# Reading an antibody interface with a PIN domain protein

A glutamate on a helix, touched by several residues of one antibody loop, stands out in this acidic site on a PIN domain-containing protein from Actinoplanes. The binder is an antibody Fv. Every structure and every effect on binding described here comes from computation, not from an experiment.

Target sequence: MTQPRDVCLVFDTTAVTSWVRGSLAVGETLAEIDDEGGAVLIPLWCLVQAGDQTGMVDRERLDLLLKHPATFLIVDDGEDWDSLVALQQMTGAHDRASAALMALHMDVDVMTSKPHWYASVKNGQKTLLIED

Starting design: VH: EVQLVESGGDLVKPGGSLKLSCAASRFDFSSYGMSWVRQTPDKRLEWVATIYKSPTRKYYPDSVKGRFTISRDNAKNTLYLQMSSLRSEDTAMYYCARSVKRVMDYWGQGTSVTVSS VL: DVVMTQTPLSLPVSLGDQASISCRSSQSLLRKDGTNSLHWYLQKPGQSPKVLMYKASNRASGVSDRFSGSGSGTDFTLKISRVEAEDLGVYFCSQHINYRITFGAGTKLELK

Backbone model:
């Protein structure tokens, strides 16, 4: 995939929900990446799952995230369906599989509060823990 | 002028643990990323860890990931490196360095770590 | 990881000579903003490394204009127009194209 900025990180569902809830760790990380001219990828399925989990109570926080100049909403490529199946078996959910695939393609980490979801992905070495 | 002073280097046995400190002064510590770089006995430089202004952003090479933890205490202007499961190949002079836009612009004097039976 | 290859590993000179040090990377160091994430450090005898050049061609504060850097992508060169005694030491190139940093093996600039 081609992006206008150098990709630094992937936000999974937990990073998006943490943003909605005012996480200092997620907010400071996003701001720092923007200051460096970098990009954060948000898988569409992670956004959808976060919206479902929060019940859209703070829609404005989600809107701010999507309008942020350093964030890029990414739809999976249908040609990657077999890789997504394998990663869904490894991570237990399709939102997690999408985040893992993007992290592997871009050789970056998944920002998450649930690193155990990715324990089978490169021996658990593709996560950046949210510590709030 | 920027001042960085490392401490905590010691002689340890393989499998042991050690915590290094870097005292920073004469600049706004919280506004900068920080790195640890080691110089092995053959004089090669090897990057060991980076922590960004946002302390959540921590990165390591595969050679130390899972064994070393970088951290910072902005209130104390101090950078740390917690090392565990030490190996003989971890023997080196350990430098802390300030990072600005991907450049390590100031380096400390180093602290010596020896891992030997 | 990005492999950095420096040549030569040892460069004997006389004071006043021109010196040239090469650094080659296994991957392009050109970022999307048009800058190269290639930096040069000098470690003088008994001292810690100090930044000399950044983004291939920019001199760090206080560095003499006798130093110049050039190159883009995978091939980079550091030149010293007239070597002085304070220039002696080991020169390291490094890359920081992403969040990982690697160094060349170093070039020792020493008197003949």
């Amino acid at each position: 995939m081609t992006q206008p900025r150098d990709v630094c990180l992937v936000f999974d569902t937990t990073a998006v929900t943490s943003w909605v809830r005012g996480s200092l760790a997620v907010g400071e990380t996003l701001a720092e990446i923007d200051d460096e001219g970098g990009a954060v990828l948000i898988p569409l399925w992670c956004l959808v799952q976060a919206g479902d989990q929060t019940g859209m109570v703070d829609r404005e926080r989600l809107d701010l995230l999507l309008k942020h100049p350093a964030t890029f909403l990414i739809v999976d490529d249908g040609e990657d369906w077999d890789s997504l199946v394998a990663l869904q078996q490894m991570t237990g959910a399709h939102d997690r599989a999408s985040a893992a695939l993007m992290a592997l393609h871009m050789d970056v980490d998944v920002m998450t509060s649930k690193p155990h979801w990715y324990a089978s992905v490169k021996n658990g070495q593709k996560t950046l823990l949210i510590e709030d | 002028e920027v001042q960085l002073v490392e401490s905590g280097g010691d002689l340890v046995k393989p499998g042991g643990s050690l915590k290094l400190s870097c005292a920073a002064s004469r600049f706004d510590f919280s506004s900068y990323g920080m790195s640890w770089v080691r110089q092995t006995p053959d004089k090669r430089l090897e990057w060991v860890a980076t922590i960004y202004k946002s302390p959540t952003r921590k990165y390591y090479p595969d050679s130390v990931k899972g064994r070393f933890t970088i951290s910072r205490d902005n209130a104390k202007n101090t950078l740390y490196l917690q090392m565990s499961s030490l190996r003989s190949e971890d023997t080196a002079m350990y430098y802390c360095a300030r990072s600005v836009k991907r450049v390590m612009d100031y380096w400390g004097q180093g602290t010596s770590v020896t891992v030997s039976s | 990881d990005v492999v950095m290859t420096q040549t030569p590993l040892s460069l004997p000179v006389s004071l006043g000579d021109q010196a040239s040090i090469s650094c080659r990377s296994s991957q392009s160091l050109l970022r999307k903003d048009g800058t190269n994430s290639l930096h040069w450090y000098l470690q003088k005898p008994g001292q810690s490394p100090k930044v000399l050049m950044y983004k291939a061609s920019n001199r760090a504060s206080g560095v003499s204009d006798r130093f110049s850097g050039s190159g883009s992508g995978t091939d980079f060169t550091l030149k010293i127009s007239r070597v002085e005694a304070e220039d002696l030491g080991v020169y390291f190139c490094s890359q920081h194209i992403n969040y990982r940093i690697t160094f060349g093996a170093g070039t020792k600039l020493e008197l003949k």

Numbering runs sequentially along each chain. Binder residues are marked heavy or light, and all others belong to the target. The parent is the best design so far.

## 1. Heavy R57D/Y59R

In CDR-H2, heavy Arg57 lies against Thr29 and Ile33 and forms salt bridges with Glu36 and that central glutamate, Glu32. Heavy Tyr59 grazes Cys8, Leu9 and Asp109. Is R57D/Y59R a gain or a loss for binding?

It is a large predicted loss, with no reliable placement on the target. An aspartate facing two glutamates may be repelled, though either change could be responsible.

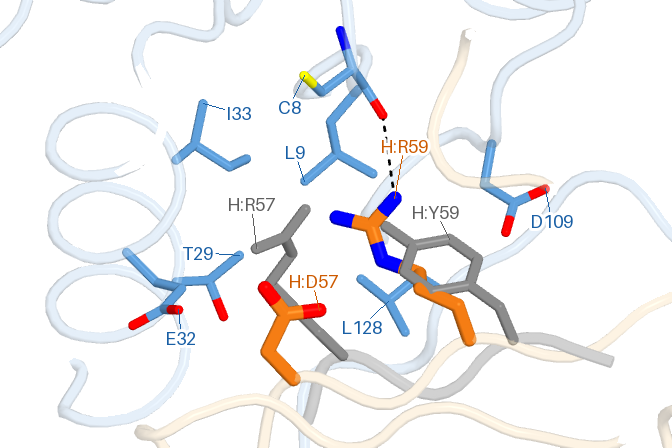
Heavy R57D/Y59R near Cys8, Glu32 and Asp109, with old side chains gray, new ones orange and target residues blue. Only one of the repeated predictions is pictured each time, with dashes for its possible hydrogen bonds; only those that persist from model to model count as bonds in the text.

## 2. Heavy Y59F and light K32I

Heavy Tyr59 makes only glancing contacts, while light Lys32 in CDR-L1 hydrogen-bonds to the Gln3 backbone and rests on Arg5 and Asp6. Would heavy Y59F with light K32I be preferred over the parent?

No, the parent is predicted to bind far better, and the variant's position is uncertain. Both changes remove polar groups, which may suit this charged surface poorly.

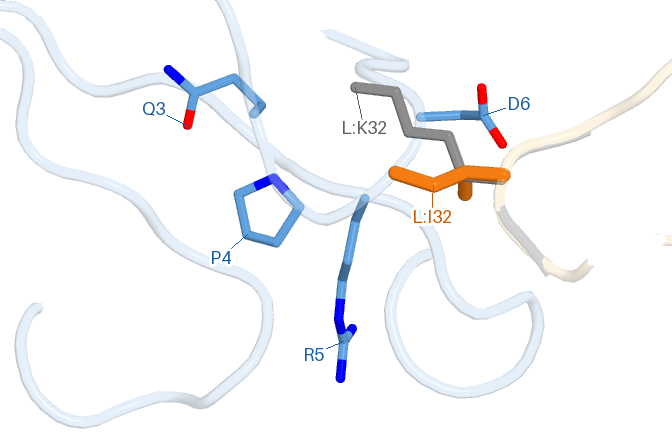
Light K32I, overlaid on the parent's pose, beside Gln3, Arg5 and Asp6.

## 3. Heavy S54K/R57Y

Heavy Ser54 in CDR-H2 touches Glu28 and hydrogen-bonds to Thr29 and, through its backbone, Glu32. Heavy Arg57 pairs with Glu32 and Glu36. What does S54K/R57Y do to binding?

It greatly weakens predicted binding, and no dependable complex emerges. Lysine may be too long for the serine's place against the helix, but its effect is not isolated.

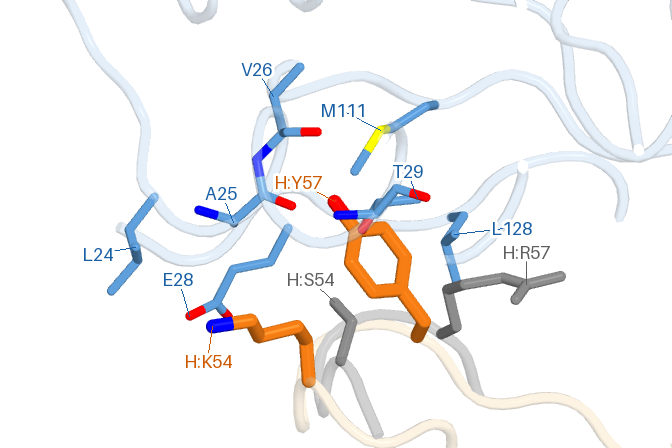
Heavy S54K/R57Y, overlaid on the parent's pose, near Glu28, Thr29 and Leu128.

## 4. Heavy P55N

Heavy Pro55 in CDR-H2 only brushes Glu28. Does P55N leave binding unchanged?

No, computed binding falls sharply, and the binder cannot be placed with confidence. So faint a contact does not explain this. Proline restricts the backbone and may hold the loop in shape for its neighbors.

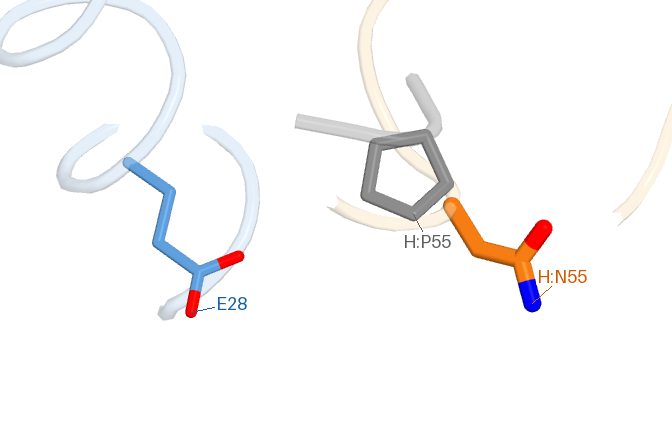
Heavy P55N beside Glu28.

## 5. Heavy R57Q/K58A

Heavy Arg57 spans Thr29, Glu32, Ile33 and Glu36, while heavy Lys58 just reaches Leu128 and Glu131. Is R57Q/K58A a gain or a loss?

It is a large computed loss, without a trustworthy structure. Removing two positive charges near acidic residues, with little nonpolar surface offered in return, is a plausible cause.

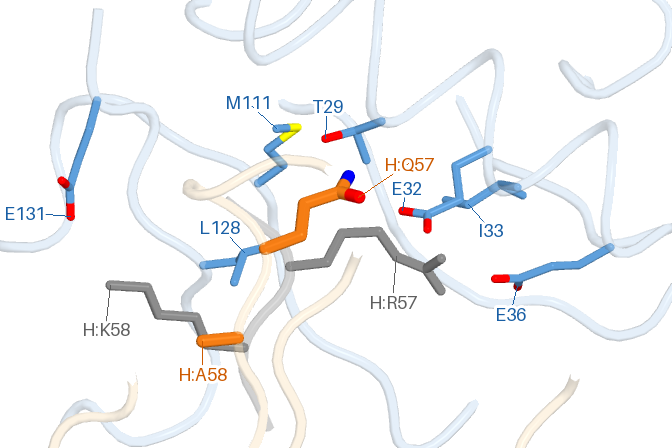
Heavy R57Q/K58A, overlaid on the parent's pose, near Glu32, Glu36 and Glu131.

## 6. Heavy Y52I/S54Y

Heavy Tyr52 in CDR-H2 lies across Glu32 and Glu36, and heavy Ser54 bonds to Thr29 and Glu32. Would Y52I/S54Y engage the target better than the parent?

No, the parent is expected to bind far better. The variant has no clear docking position, perhaps because it removes a ring from one useful contact and crowds another ring into a small space.

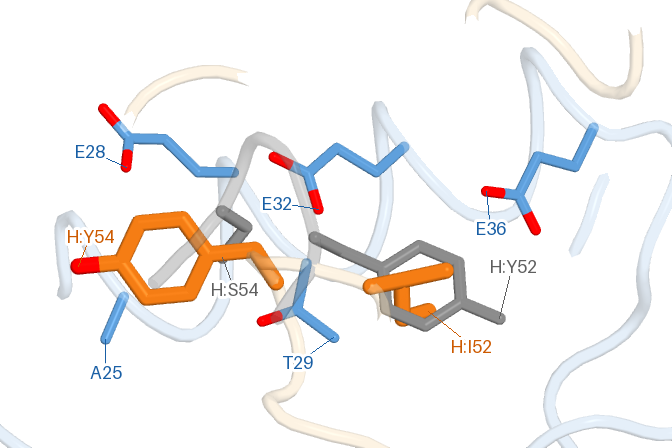
Heavy Y52I/S54Y near Glu28, Thr29, Glu32 and Glu36.

## 7. Heavy S54G

Heavy Ser54 meets Glu28, Thr29 and Glu32. What does removing its side chain with S54G do to binding?

It weakens modelled binding. The backbone hydrogen bond to Glu32 survives, but the Thr29 bond and Glu28 contact disappear. Heavy Arg102 gains a salt bridge with Glu36 and light Tyr99 a contact with Cys8, apparently too little to replace the serine's contribution.

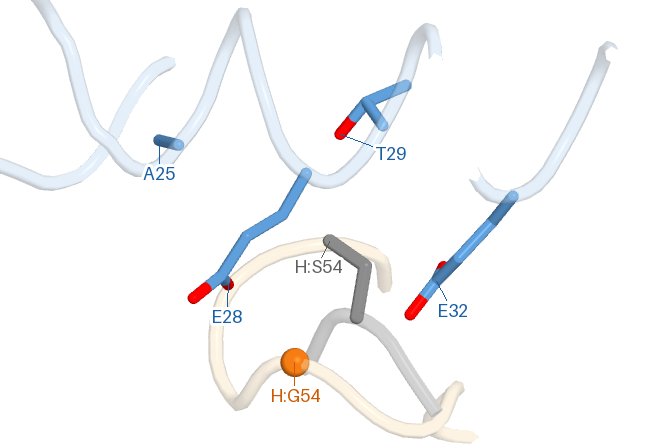
Heavy S54G beside Glu28, Thr29 and Glu32.

## 8. Heavy Y52R and light K32R

Heavy Tyr52 covers Glu32 and Glu36, and light Lys32 meets Gln3, Arg5 and Asp6. Does heavy Y52R with light K32R leave binding unchanged?

No, predicted binding drops steeply, leaving no credible arrangement to inspect. Arginine looks complementary to these acidic patches, so shape may matter more than charge at one or both positions.

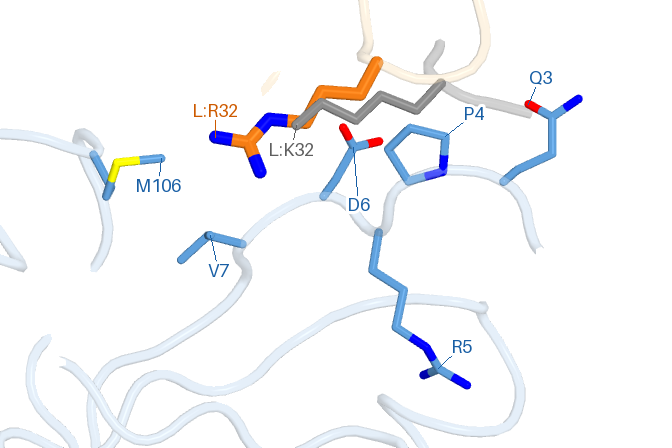
Light K32R near Gln3, Pro4, Arg5 and Asp6.

## 9. Heavy Y52H/T56L

Heavy Tyr52 rests on Glu32 and Glu36, and heavy Thr56, in the same loop, touches Ala25. Is Y52H/T56L a gain or a loss?

The prediction is a large loss, with the complex left unresolved. Histidine's smaller ring may cover the helix less well, although the leucine could also contribute.

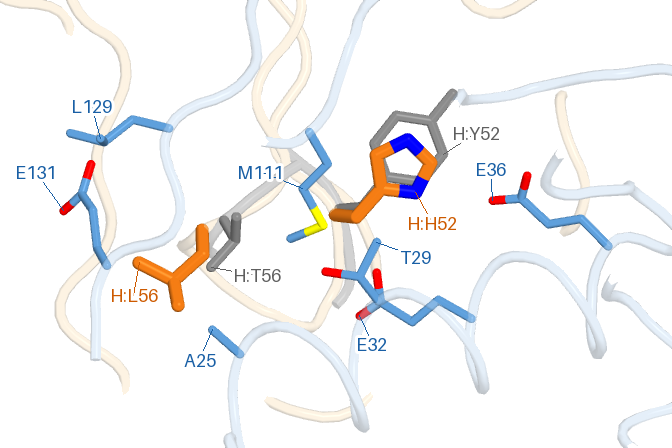
Heavy Y52H/T56L near Ala25, Glu32 and Glu36.

## 10. Heavy T56F/R57F

Heavy Thr56 touches Ala25, while heavy Arg57 contacts Thr29 and Ile33 and pairs with Glu32 and Glu36. Would T56F/R57F be preferred over the parent?

Yes, it is predicted to bind better, and it becomes the parent. Heavy Phe56 lies on Leu24, Ala25 and Glu28, and heavy Phe57 on Thr29, Glu32, Ile33 and Leu128. Heavy Ser54 now hydrogen-bonds to Glu28, and salt bridges join heavy Lys58 to Glu131 and heavy Arg102 to Glu36.

The rings probably bury nonpolar surface between the acidic side chains, while other residues take over the charge pairing. Neither change can be credited alone.

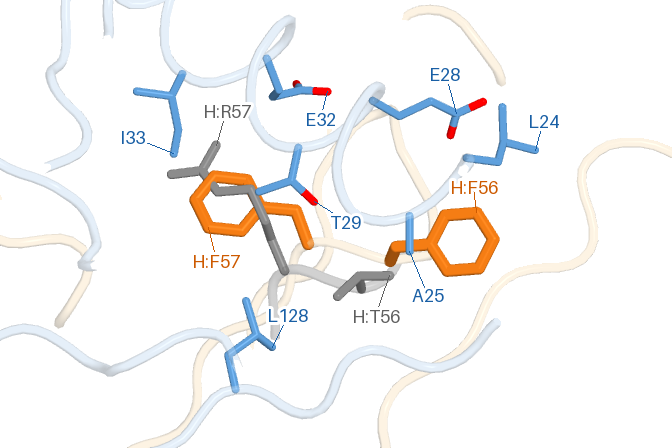
Heavy T56F/R57F near Leu24, Ala25, Ile33 and Leu128.

## 11. Heavy S54N

In the new parent, heavy Ser54 hydrogen-bonds to Glu28 and, through its backbone, Glu32. What does S54N do to binding?

It severely weakens computed binding, and the binder's placement becomes uncertain. Asparagine can also form hydrogen bonds, so its extra size or different geometry is the likelier problem.

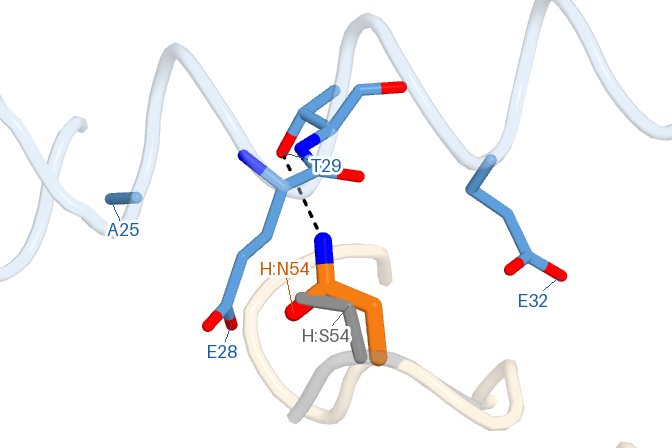
Heavy S54N beside Glu28, Thr29 and Glu32.

## 12. Heavy Y59I and light Y99L

Heavy Tyr59 now hydrogen-bonds to the backbone of Cys8, a residue that light Tyr99 in CDR-L3 also touches. Does heavy Y59I with light Y99L leave binding unchanged?

No, predicted binding goes up, and both changes are carried forward. Light Leu99 keeps the Cys8 contact, while heavy Ile59 only skims Asp109. Light Arg31 gains a hydrogen bond to the Glu36 backbone, and heavy Asp62 loses its packing against Gln125. These contacts do not clearly explain the gain, though smaller side chains may let the surfaces settle together.

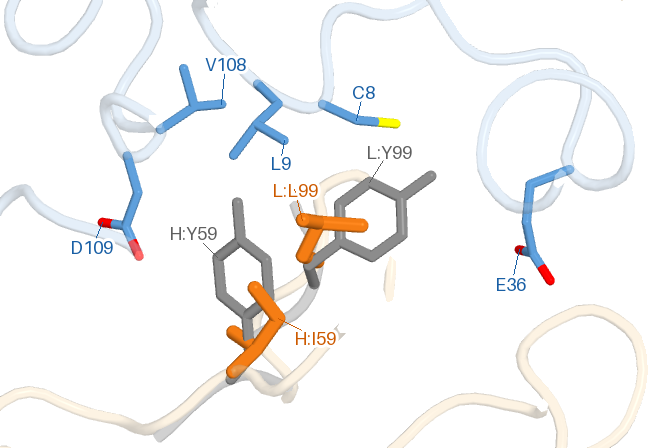
Heavy Y59I and light Y99L near Cys8, Glu36 and Asp109.

## 13. Heavy K53N and light K32N

Heavy Lys53 in CDR-H2 leans on Glu32 and forms a salt bridge with Asp35. Light Lys32 runs along Gln3 to Asp6, hydrogen-bonding at both ends. Is heavy K53N with light K32N a gain or a loss?

It is a large modelled loss, with no convincing bound structure. Asparagine lacks lysine's reach and charge, which probably matter beside one or both aspartates.

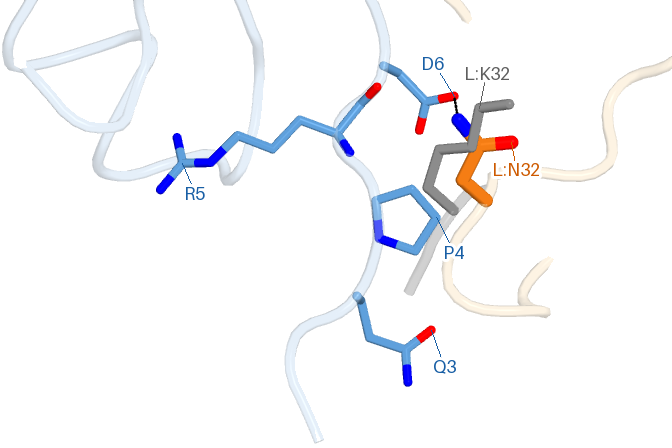
Light K32N beside Gln3, Pro4, Arg5 and Asp6.

## 14. Heavy F56Q and light R31I

Heavy Phe56 contacts Leu24, Ala25, Glu28, Glu131 and Asp132. Light Arg31 in CDR-L1 pairs with Asp6 and bonds to the Glu36 backbone. Would heavy F56Q with light R31I be preferred over the parent?

No, the parent is predicted to bind better. Heavy Gln56 keeps Ala25 and hydrogen-bonds to the Glu131 backbone, while light Ile31 hardly reaches Asp6. Heavy Lys58 loses its salt bridge, heavy Arg102 shifts its own from Glu36 to Asp6, and heavy Asp62 approaches the like-charged Asp107. Reduced packing and disturbed charge pairing may both contribute.

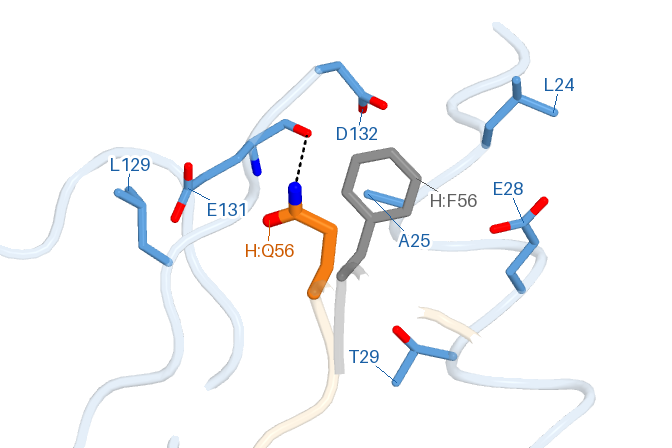
Heavy F56Q near Leu24, Ala25, Glu28 and Glu131.

## 15. Light R100K

Light Arg100 in CDR-L3 forms a salt bridge with Asp109 and sits near the positively charged Lys126. What does R100K do to binding?

It strengthens predicted binding, and the variant becomes the parent. Light Lys100 pairs with Asp107 instead and remains near Lys126, while light Arg31 loses its bond to the Glu36 backbone. Since the charge is unchanged, a better-placed salt bridge may account for the gain.

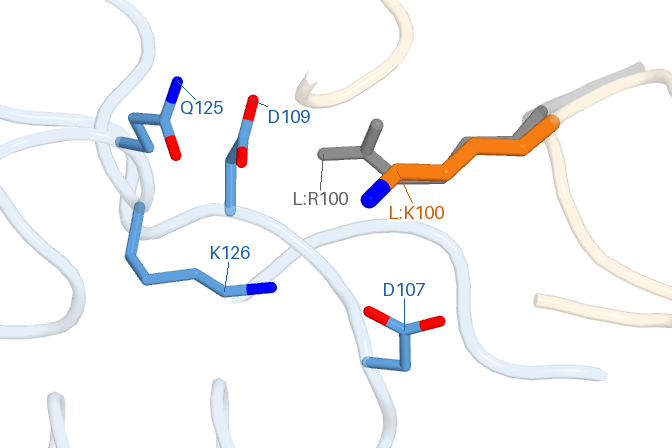
Light R100K near Asp107, Asp109 and Lys126.

## 16. Heavy S54D/F56I

Heavy Ser54 hydrogen-bonds to Glu28, and heavy Phe56 covers Leu24, Ala25, Glu28 and Glu131. Does S54D/F56I leave binding unchanged?

No, computed binding falls a long way, and no reliable complex results. Glu28 probably repels the aspartate, and isoleucine may cover less surface than the ring, but the effects cannot be separated.

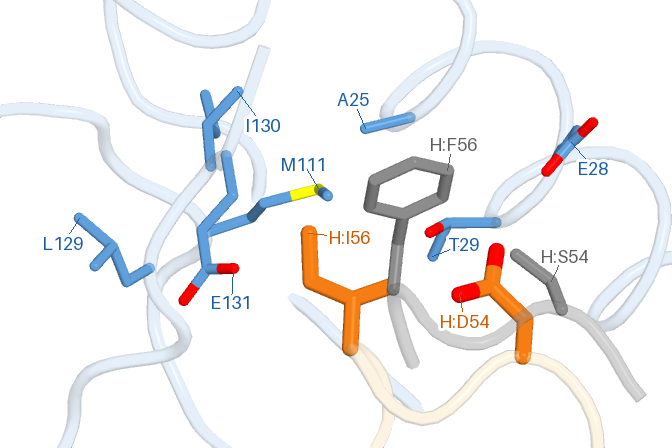
Heavy S54D/F56I near Ala25, Glu28 and Glu131.

## 17. Light L99F

Light Leu99 sits against Cys8. Is L99F a gain or a loss?

It is a predicted loss, so the leucine stays. Light Phe99 keeps Cys8 and adds Glu36 and Gly38, while light Arg31 regains its bond to the Glu36 backbone but loses its packing against Asp6. The ring may displace its neighbors, so touching more of the target need not mean a better fit.

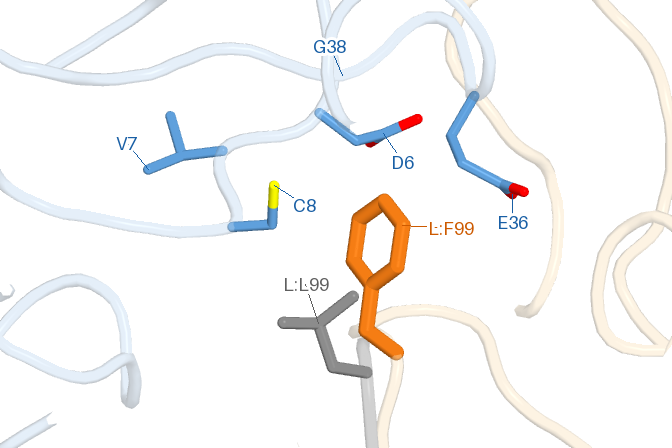
Light L99F near Asp6, Cys8, Glu36 and Gly38.

## What this target wants from a binder

The best design carries heavy T56F/R57F/Y59I and light Y99L/R100K. It is predicted to bind far better than the start, and its interface is modelled with confidence.

Final design: VH: EVQLVESGGDLVKPGGSLKLSCAASRFDFSSYGMSWVRQTPDKRLEWVATIYKSPFFKIYPDSVKGRFTISRDNAKNTLYLQMSSLRSEDTAMYYCARSVKRVMDYWGQGTSVTVSS VL: DVVMTQTPLSLPVSLGDQASISCRSSQSLLRKDGTNSLHWYLQKPGQSPKVLMYKASNRASGVSDRFSGSGSGTDFTLKISRVEAEDLGVYFCSQHINLKITFGAGTKLELK

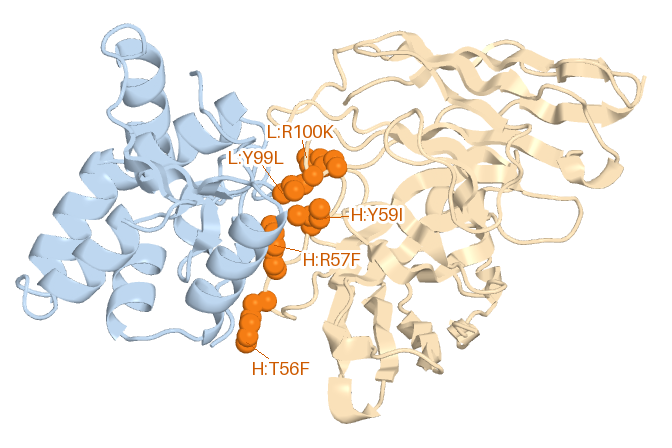
The whole final complex, with the target pale blue, the binder pale orange and side chains that differ from the start as orange spheres.

The predictions favor a CDR-H2 that covers the target helix with aromatic side chains: heavy Tyr52 over Glu32 and Glu36, and phenylalanines together at heavy 56 and 57, reaching Leu24, Ala25, Ile33 and Leu128. Between them, they favor a small hydrogen-bonding serine at heavy 54 and proline at heavy 55.

Around this core, the favored design matches positive side chains to target acids: heavy Lys53 to Asp35, heavy Lys58 to Glu131, heavy Lys65 to Asp109, heavy Arg102 to Glu36, light Arg31 to Asp6 and light Lys100 to Asp107. Of these, only light 100 is tested alone, and there lysine is preferred to arginine. Light Lys32 lies along Gln3 to Asp6, and leucine at light 99, introduced with heavy Ile59, suits Cys8.

The predictions argue against replacing heavy Ser54 or heavy Pro55, and against phenylalanine at light 99. Less directly, paired changes argue against replacing heavy Tyr52 or light Lys32, or setting aspartates against the helix's glutamates. Although the site is acidic, the predictions do not reward simply adding positive charge. They favor nonpolar cover at the center and salt bridges around it.